The surface of VacJ covered by this binder combined acidic loops, a short stretch of strand, the end of a helix and, toward the C-terminus, a nonpolar patch of methionine, leucine and valine. The target came from Gammaproteobacteria, and its partner was a helical minibinder of 86 residues.

Target sequence: MKMLNRSAISVRLKQPFVDWVNGLDNAQEETVTLAEANQEATVYLVPELDGPEDLGALLEERYLDILENEWLSWEEDSRLWPDNPDRELFDRMIEIEPSFMAFDLDEQAPLMGLPMDEVLDLEAD

Starting binder sequence: PSILEKAEEAVELHDRGEITGRELAEIAIDIIKAAKRDKKYSRFKNLVENLRIARVIAKAEGVDPDKVAFTKHILRQLAAFIRRKQ

This is the structural model for those sequences.
């Protein structure tokens, strides 16, 4: 196995997030439960964190990026996202579980990435 | 055919060499759109992100083996979600 020069944070959604999902325009007779919303948690690879202080600094810098990416997973139209997001809203909607060390069990293959910024230019559907 | 059957068939068609990686990504777009319209699956968190990924791959200059692997992963993830809902 190969130790990475990255830490990870796992994101879980809190009930206020799920309440927002259930209030979207395409709401249906069936609501999404908290358990259903969290079946496919997202992991964010981040720069190496040496402890809780480093995590706090990362979140202060990147919380909005995380929150918006999570909203985007449920609603593409940013006009339907909550207004004026701040750190308090992030803390009410998102629960973070950090993992300070990450190992890659695929020792032979390099990590590959797909730049997601290009998606915005290709949205004609 | 069901969304599950279409997802599994698309992967198999590429495995047999019957479609290109770009064609696989285009088929993935259609499958994910169908899942977004289905009341049982439209609340799957990853559908929006997976649609974005499939679109980027379909429009890339080339669809190399890594992009094929990403596309197959998306389709397998959707298939796994559908099986859990059954």
């Amino acid at each position: 196995m190969k130790m990475l020069n990255r830490s990870a944070i796992s994101v879980r959604l809190k009930q206020p997030f799920v309440d927002w999902v259930n209030g979207l325009d395409n709401a249906q007779e069936e609501t999404v439960t908290l358990a259903e919303a969290n079946q496919e948690a997202t992991v964010y690879l981040v720069p190496e964190l040496d402890g809780p202080e480093d995590l706090g600094a990362l979140l202060e810098e990147r919380y909005l990026d995380i929150l918006e990416n999570e909203w985007l997973s449920w609603e593409e139209d940013s006009r339907l996202w909550p207004d004026n997001p701040d750190r308090e809203l992030f803390d009410r909607m998102i629960e973070i579980e950090p993992s300070f060390m990450a190992f890659d069990l695929d020792e032979q293959a390099p990590l590959m990435g797909l730049p997601m910024d290009e998606v915005l230019d290709l949205e004609a559907d | 055919p069901s969304i599950l059957e279409k997802a599994e068939e698309a992967v198999e068609l590429h495995d047999r060499g019957e479609i290109t990686g770009r064609e696989l990504a285009e088929i993935a777009i259609d499958i994910i759109k169908a899942a977004k319209r289905d009341k049982k699956y439209s609340r799957f968190k990853n559908l929006v992100e997976n649609l974005r990924i499939a679109r980027v791959i379909a429009k890339a200059e080339g669809v190399d083996p890594d992009k094929v692997a990403f596309t197959k992963h998306i389709l397998r993830q959707l298939a796994a979600f559908i099986r859990r809902k059954q």

All structures, and all verdicts on whether binding rose, fell or held, were computed rather than measured. Each candidate carried a change to the binder and was compared with the baseline, the best design up to that point.

The first candidate, p.Arg52Glu in helix 3, was predicted to weaken binding greatly. Arginine had lain against target Leu72, Met116 and Val119, whereas the glutamate variant could not be placed reliably. A shorter, negative side chain probably suited this nonpolar site and its acidic surroundings poorly.

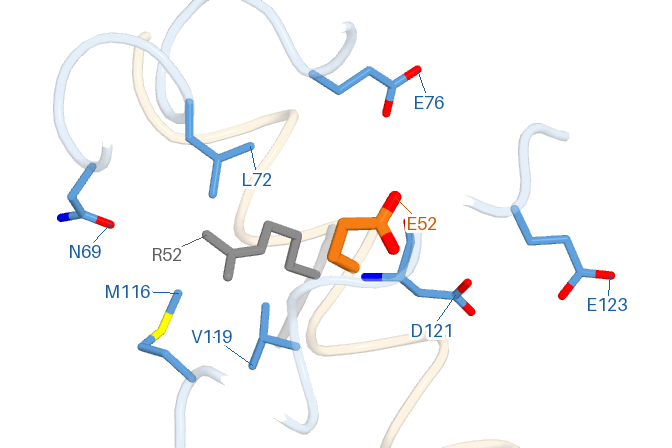
The p.Arg52Glu change, with the old side chain in gray, the new one in orange and target residues, including Leu72, Met116 and Val119, in blue. In every panel, a dashed line is a polar contact in that particular model; the text counts only contacts that most of the models share.

With p.Val11Ile in helix 1, predicted binding stayed about the same. Neither side chain made a steady contact with the target, which may explain why an extra carbon mattered so little. Valine was retained.

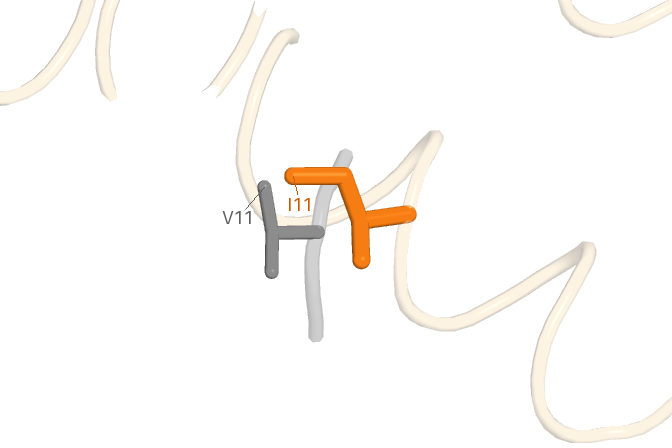
The p.Val11Ile change, with no target residue near enough to be drawn.

The loop change p.Phe44Leu also left predicted binding essentially unchanged. Leucine gave up the ring's contact with target Glu40, and binder Lys39 left target Gln28. In possible compensation, binder Phe81 met Glu40 and binder Lys59 formed a salt bridge with target Glu123. The change was not carried forward.

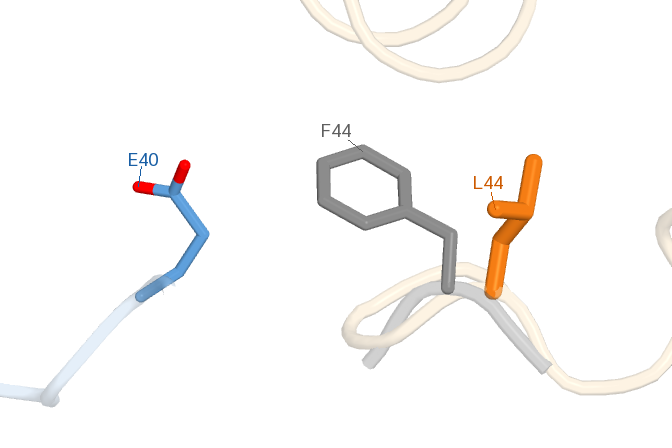
The p.Phe44Leu change beside target Glu40.

Weaker binding was predicted for p.Lys59Glu in helix 3. The lysine had only grazed target Leu122, yet its replacement left the binder's position uncertain. Repulsion from nearby target Glu118, Asp121 and Glu123 was a likelier cause than lost packing.

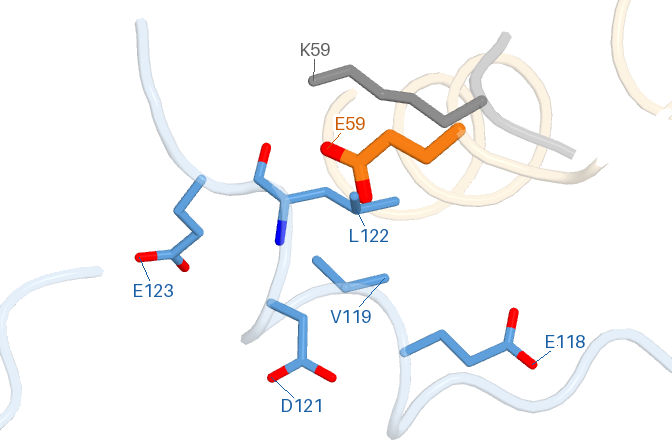
The p.Lys59Glu variant overlaid on the earlier pose, near target Glu118, Asp121, Leu122 and Glu123.

The candidate p.Lys45Ile was predicted to weaken binding severely. This loop lysine had formed a hydrogen bond with target Thr42 and a salt bridge with Glu70 while resting against Ser73 and Trp74. Isoleucine could supply neither polar interaction, a plausible reason why no convincing complex emerged.

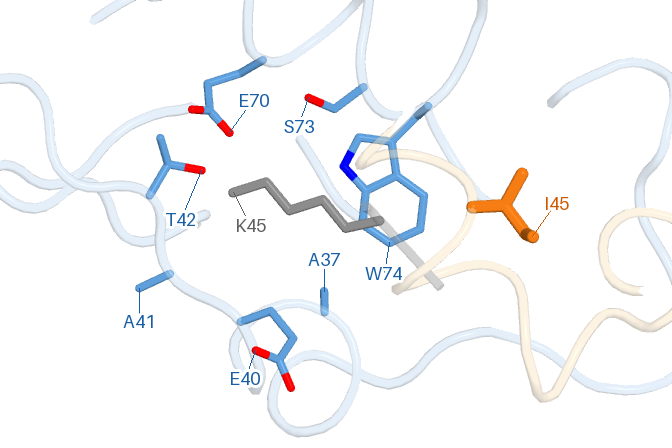
The p.Lys45Ile variant overlaid on the earlier pose, among target Thr42, Glu70, Ser73 and Trp74.

In the same loop, p.Ser42His was expected to weaken binding. Serine had no consistent partner on the target, but the histidine variant lacked a dependable docking arrangement. The contacts did not explain the result.

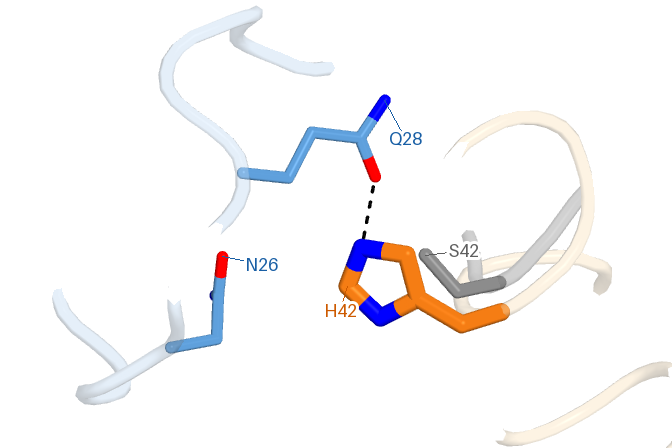
The p.Ser42His change near target Asn26 and Gln28.

The change p.Val48Pro, early in helix 3, was predicted to strengthen binding greatly. Valine had touched target Leu72, Ser73 and Glu76; proline lay along Ser73, Trp74, Glu75 and Glu76. Binder Asn46 gained a backbone-to-backbone hydrogen bond with target Ser73, binder Glu49 reached target Met116, and binder Arg52 traded packing against target Leu72 for a hydrogen bond to the Asp121 backbone. Binder Lys39 and Phe44 lost contacts. Proline restricts the backbone and is often tolerated in a helix's first turn, so it may have set this junction in a complementary shape. This candidate became the baseline.

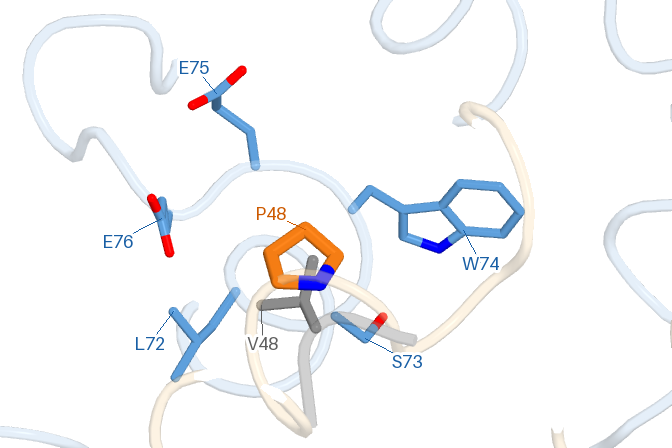
The p.Val48Pro change against target residues Leu72 through Glu76.

Next door, p.Leu47Ser weakened predicted binding sharply. Both side chains merely brushed target Ser73, but other contacts disappeared: binder Arg52 with the target Asp121 backbone, binder Ile53 with target Val119, and binder Phe81 with target Glu40. Leucine may therefore have helped hold the binding face in shape.

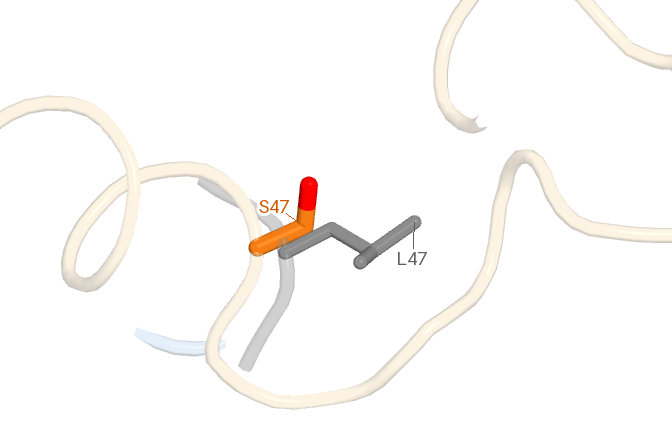
The p.Leu47Ser change, with no target residue within drawing distance.

Much weaker binding was computed for p.Val56Met in helix 3. Valine had sat against target Glu118 and Val119, while methionine reached Leu114, Val119 and Leu122. Binder Lys36 gained a salt bridge with target Glu76, but binder Arg52 lost its bond to the target Asp121 backbone. The longer side chain perhaps disturbed the fit of this target segment.

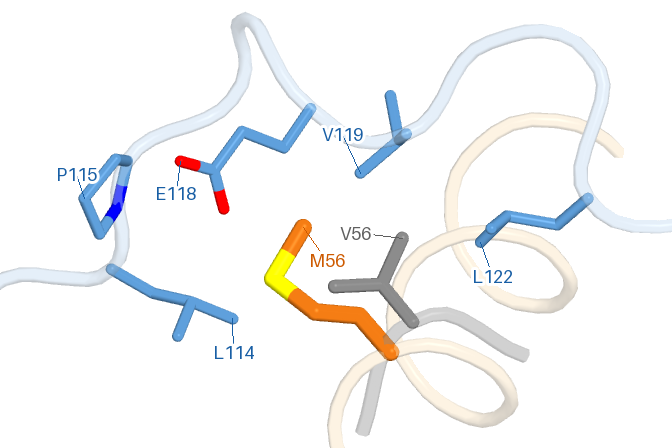
The p.Val56Met change among target Leu114, Glu118, Val119 and Leu122.

At the same position, p.Val56Ala was predicted to weaken binding, though less severely. Alanine kept only target Val119, and binder Arg52 lost its hydrogen bonds to the backbone of target Val119 and Asp121. With a longer and a shorter residue both faring worse, the site appeared to favor valine's size and branched shape.

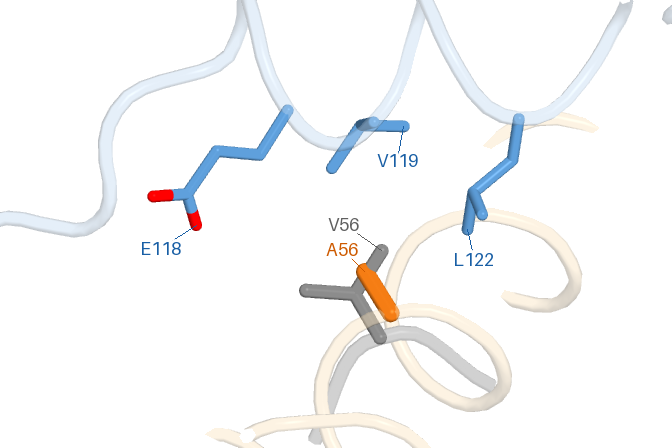
The p.Val56Ala change near target Glu118, Val119 and Leu122.

Another helix 3 candidate, p.Arg55Ala, was expected to weaken binding substantially. Arginine had made only glancing contact with target Glu76, and alanine made no lasting contact. Binder Arg52 again lost its bonds to the target backbone at Val119 and Asp121. The positive charge may have attracted the acidic surface or helped align its neighbors with the target.

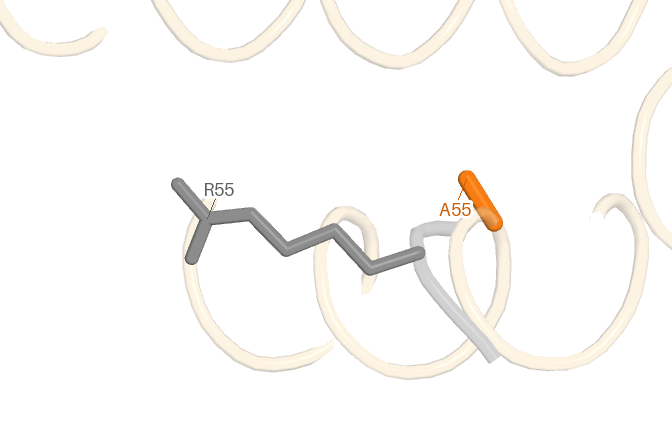
The p.Arg55Ala change, with the old binder overlaid on the new pose and no target residue close enough to be drawn.

In helix 4, p.Asp66Ile made no appreciable difference to predicted binding. Aspartate and isoleucine both rested against target Met112, suggesting a contact tolerant of either chemistry. Binder Arg43 gained packing and a salt bridge with target Glu29 without evident benefit, and the baseline stood.

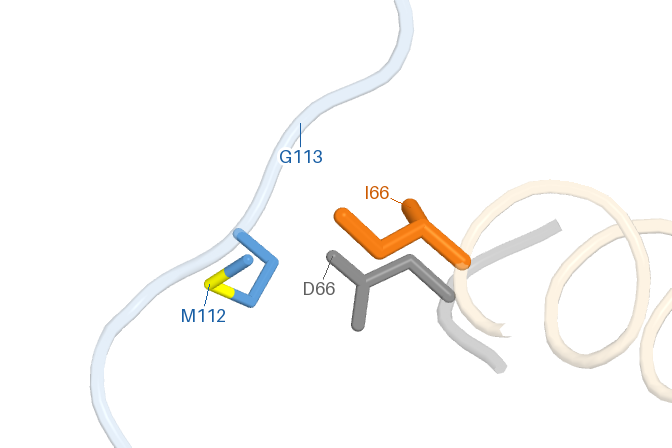
The p.Asp66Ile change beside target Met112 and Gly113.

The loop change p.Arg43Trp was predicted to weaken binding markedly. Tryptophan preserved the contact with target Val32 but not arginine's hydrogen bond to Asn22. Binder Glu49 and Arg52 gained contacts with target Ser73 and Leu72, respectively, while binder Asn46 lost its backbone bond with Ser73 and binder Phe81 left target Glu40. A bulky, neutral ring may have changed how the loop was seated.

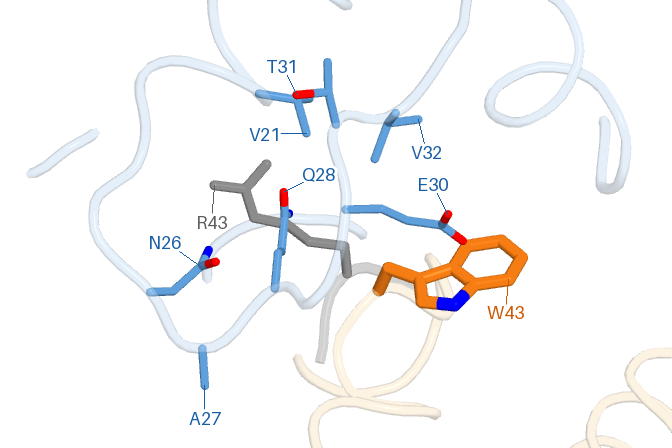
The p.Arg43Trp change near target Val21, Gln28, Glu30 and Val32.

Stronger binding was predicted for p.Phe81Lys in helix 4. Phenylalanine had simply leaned against target Glu40; lysine kept that contact and added a salt bridge, while binder Arg52 regained target Leu72. A hydrocarbon stem ending in a positive charge probably matched glutamate better than an aromatic ring did. Lys81 joined Pro48 in the baseline.

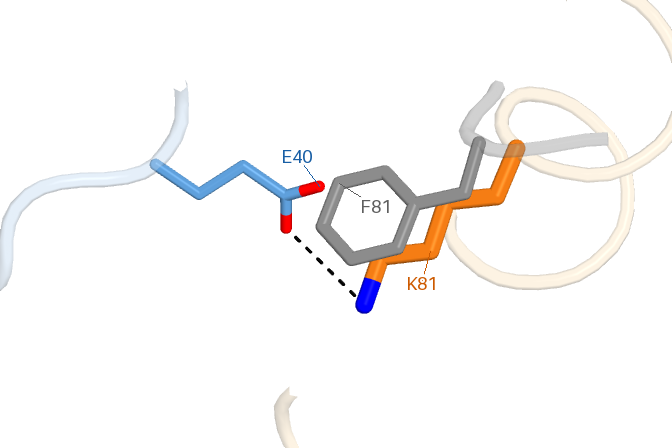
The p.Phe81Lys change beside target Glu40.

The reversion p.Pro48Val was predicted to weaken binding greatly. Valine touched target Leu72 and Glu76 in place of proline's continuous run from Ser73 to Glu76. Despite some new contacts elsewhere, binder Glu49 left target Met116, and binder Arg52 lost its bonds to the backbone of target Glu76 and Val119. The preference for proline thus held with Lys81 in the binder too.

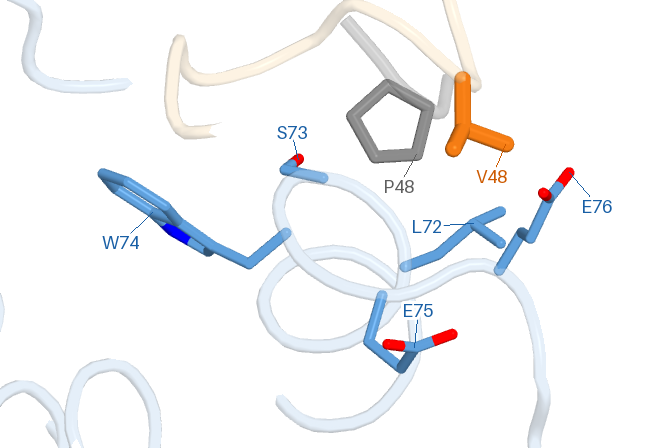
The p.Pro48Val change against target residues Leu72 through Glu76.

With p.Arg84Asn in helix 4, modelled binding weakened. Arginine had formed a salt bridge with target Glu40, whereas the shorter, neutral asparagine found no steady partner. Binder Arg52 also shifted its hydrogen bonding from the backbone of target Glu76 and Val119 to that of Met116. Binder Lys81 apparently had not made the neighboring charge redundant.

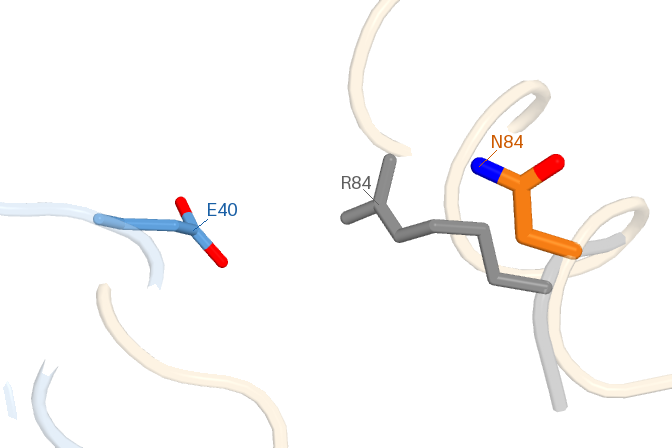
The p.Arg84Asn change near target Glu40.

The candidate p.Ile57Lys, in helix 3, was computed to weaken binding drastically. Isoleucine had packed against target Leu114, and the lysine variant gave no trustworthy complex. The likely cost was placing a charge against a nonpolar patch.

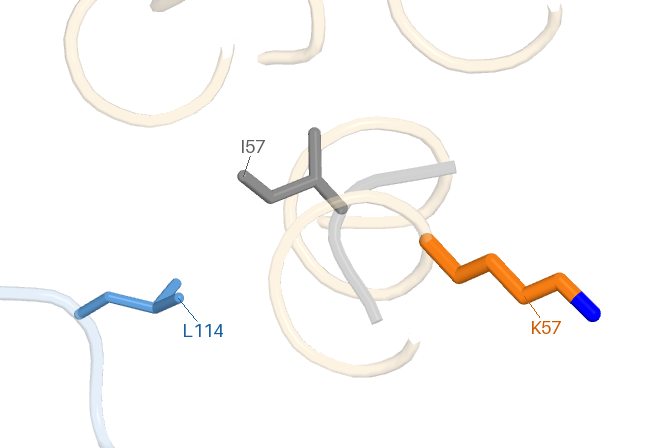
The p.Ile57Lys variant overlaid on the earlier pose, beside target Leu114.

In helix 4, p.Phe70Ile was predicted to strengthen binding. Both residues lay against target Gly113 and Leu114. With isoleucine, binder Ala69 reached target Met112 and binder Arg55 formed a salt bridge with target Glu76, although binder Arg52 left target Leu72. The smaller hydrophobic side chain may have let the surfaces settle more closely. The change was kept.

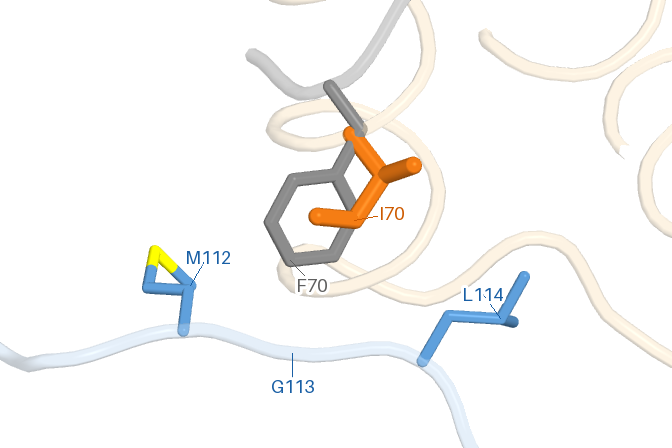
The p.Phe70Ile change against target Met112, Gly113 and Leu114.

The best design of the series was p.Val48Pro/p.Phe70Ile/p.Phe81Lys, which had a confidently modelled interface and was predicted to bind far more strongly than the starting binder.

Final binder sequence: PSILEKAEEAVELHDRGEITGRELAEIAIDIIKAAKRDKKYSRFKNLPENLRIARVIAKAEGVDPDKVAITKHILRQLAAKIRRKQ

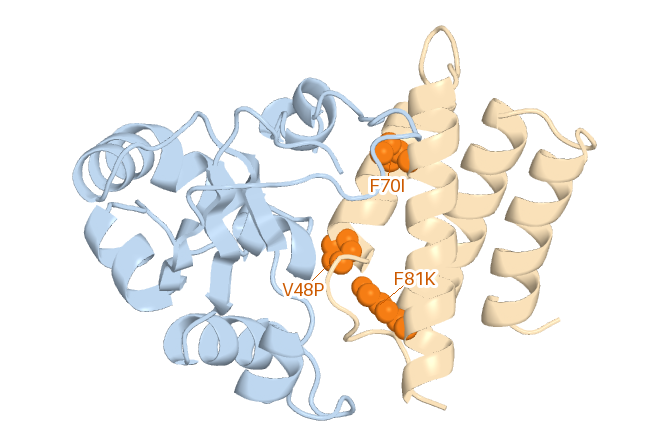
The whole final complex, with the target in pale blue, the binder in pale orange and binder side chains Pro48, Ile70 and Lys81 as orange spheres.

Against the acidic parts of VacJ, the predictions favored long, positive side chains. Binder Lys45 paired with target Glu70, binder Arg43 with target Asp25, binder Arg55 with target Glu76, and binder Lys81 and Arg84 with target Glu40. They also favored proline at binder position 48, fitted against target Ser73 through Glu76, and arginine at 52, whose hydrogen bonds to the target backbone were often lost in poorer candidates. Over the nonpolar patch around target Leu114 and Val119, they preferred compact, branched side chains: binder Val56, Ile57 and Ile70.

Within the binder, the predictions argued against negative charge at 52 or 59, lysine at 57, a longer or shorter side chain at 56, and neutral replacements at 43, 45, 55 or 84. Positions 11, 44 and 66 tolerated the changes tried, but Ser42 and Leu47 were better left alone, so sparse contact with the target did not by itself make a position free to vary.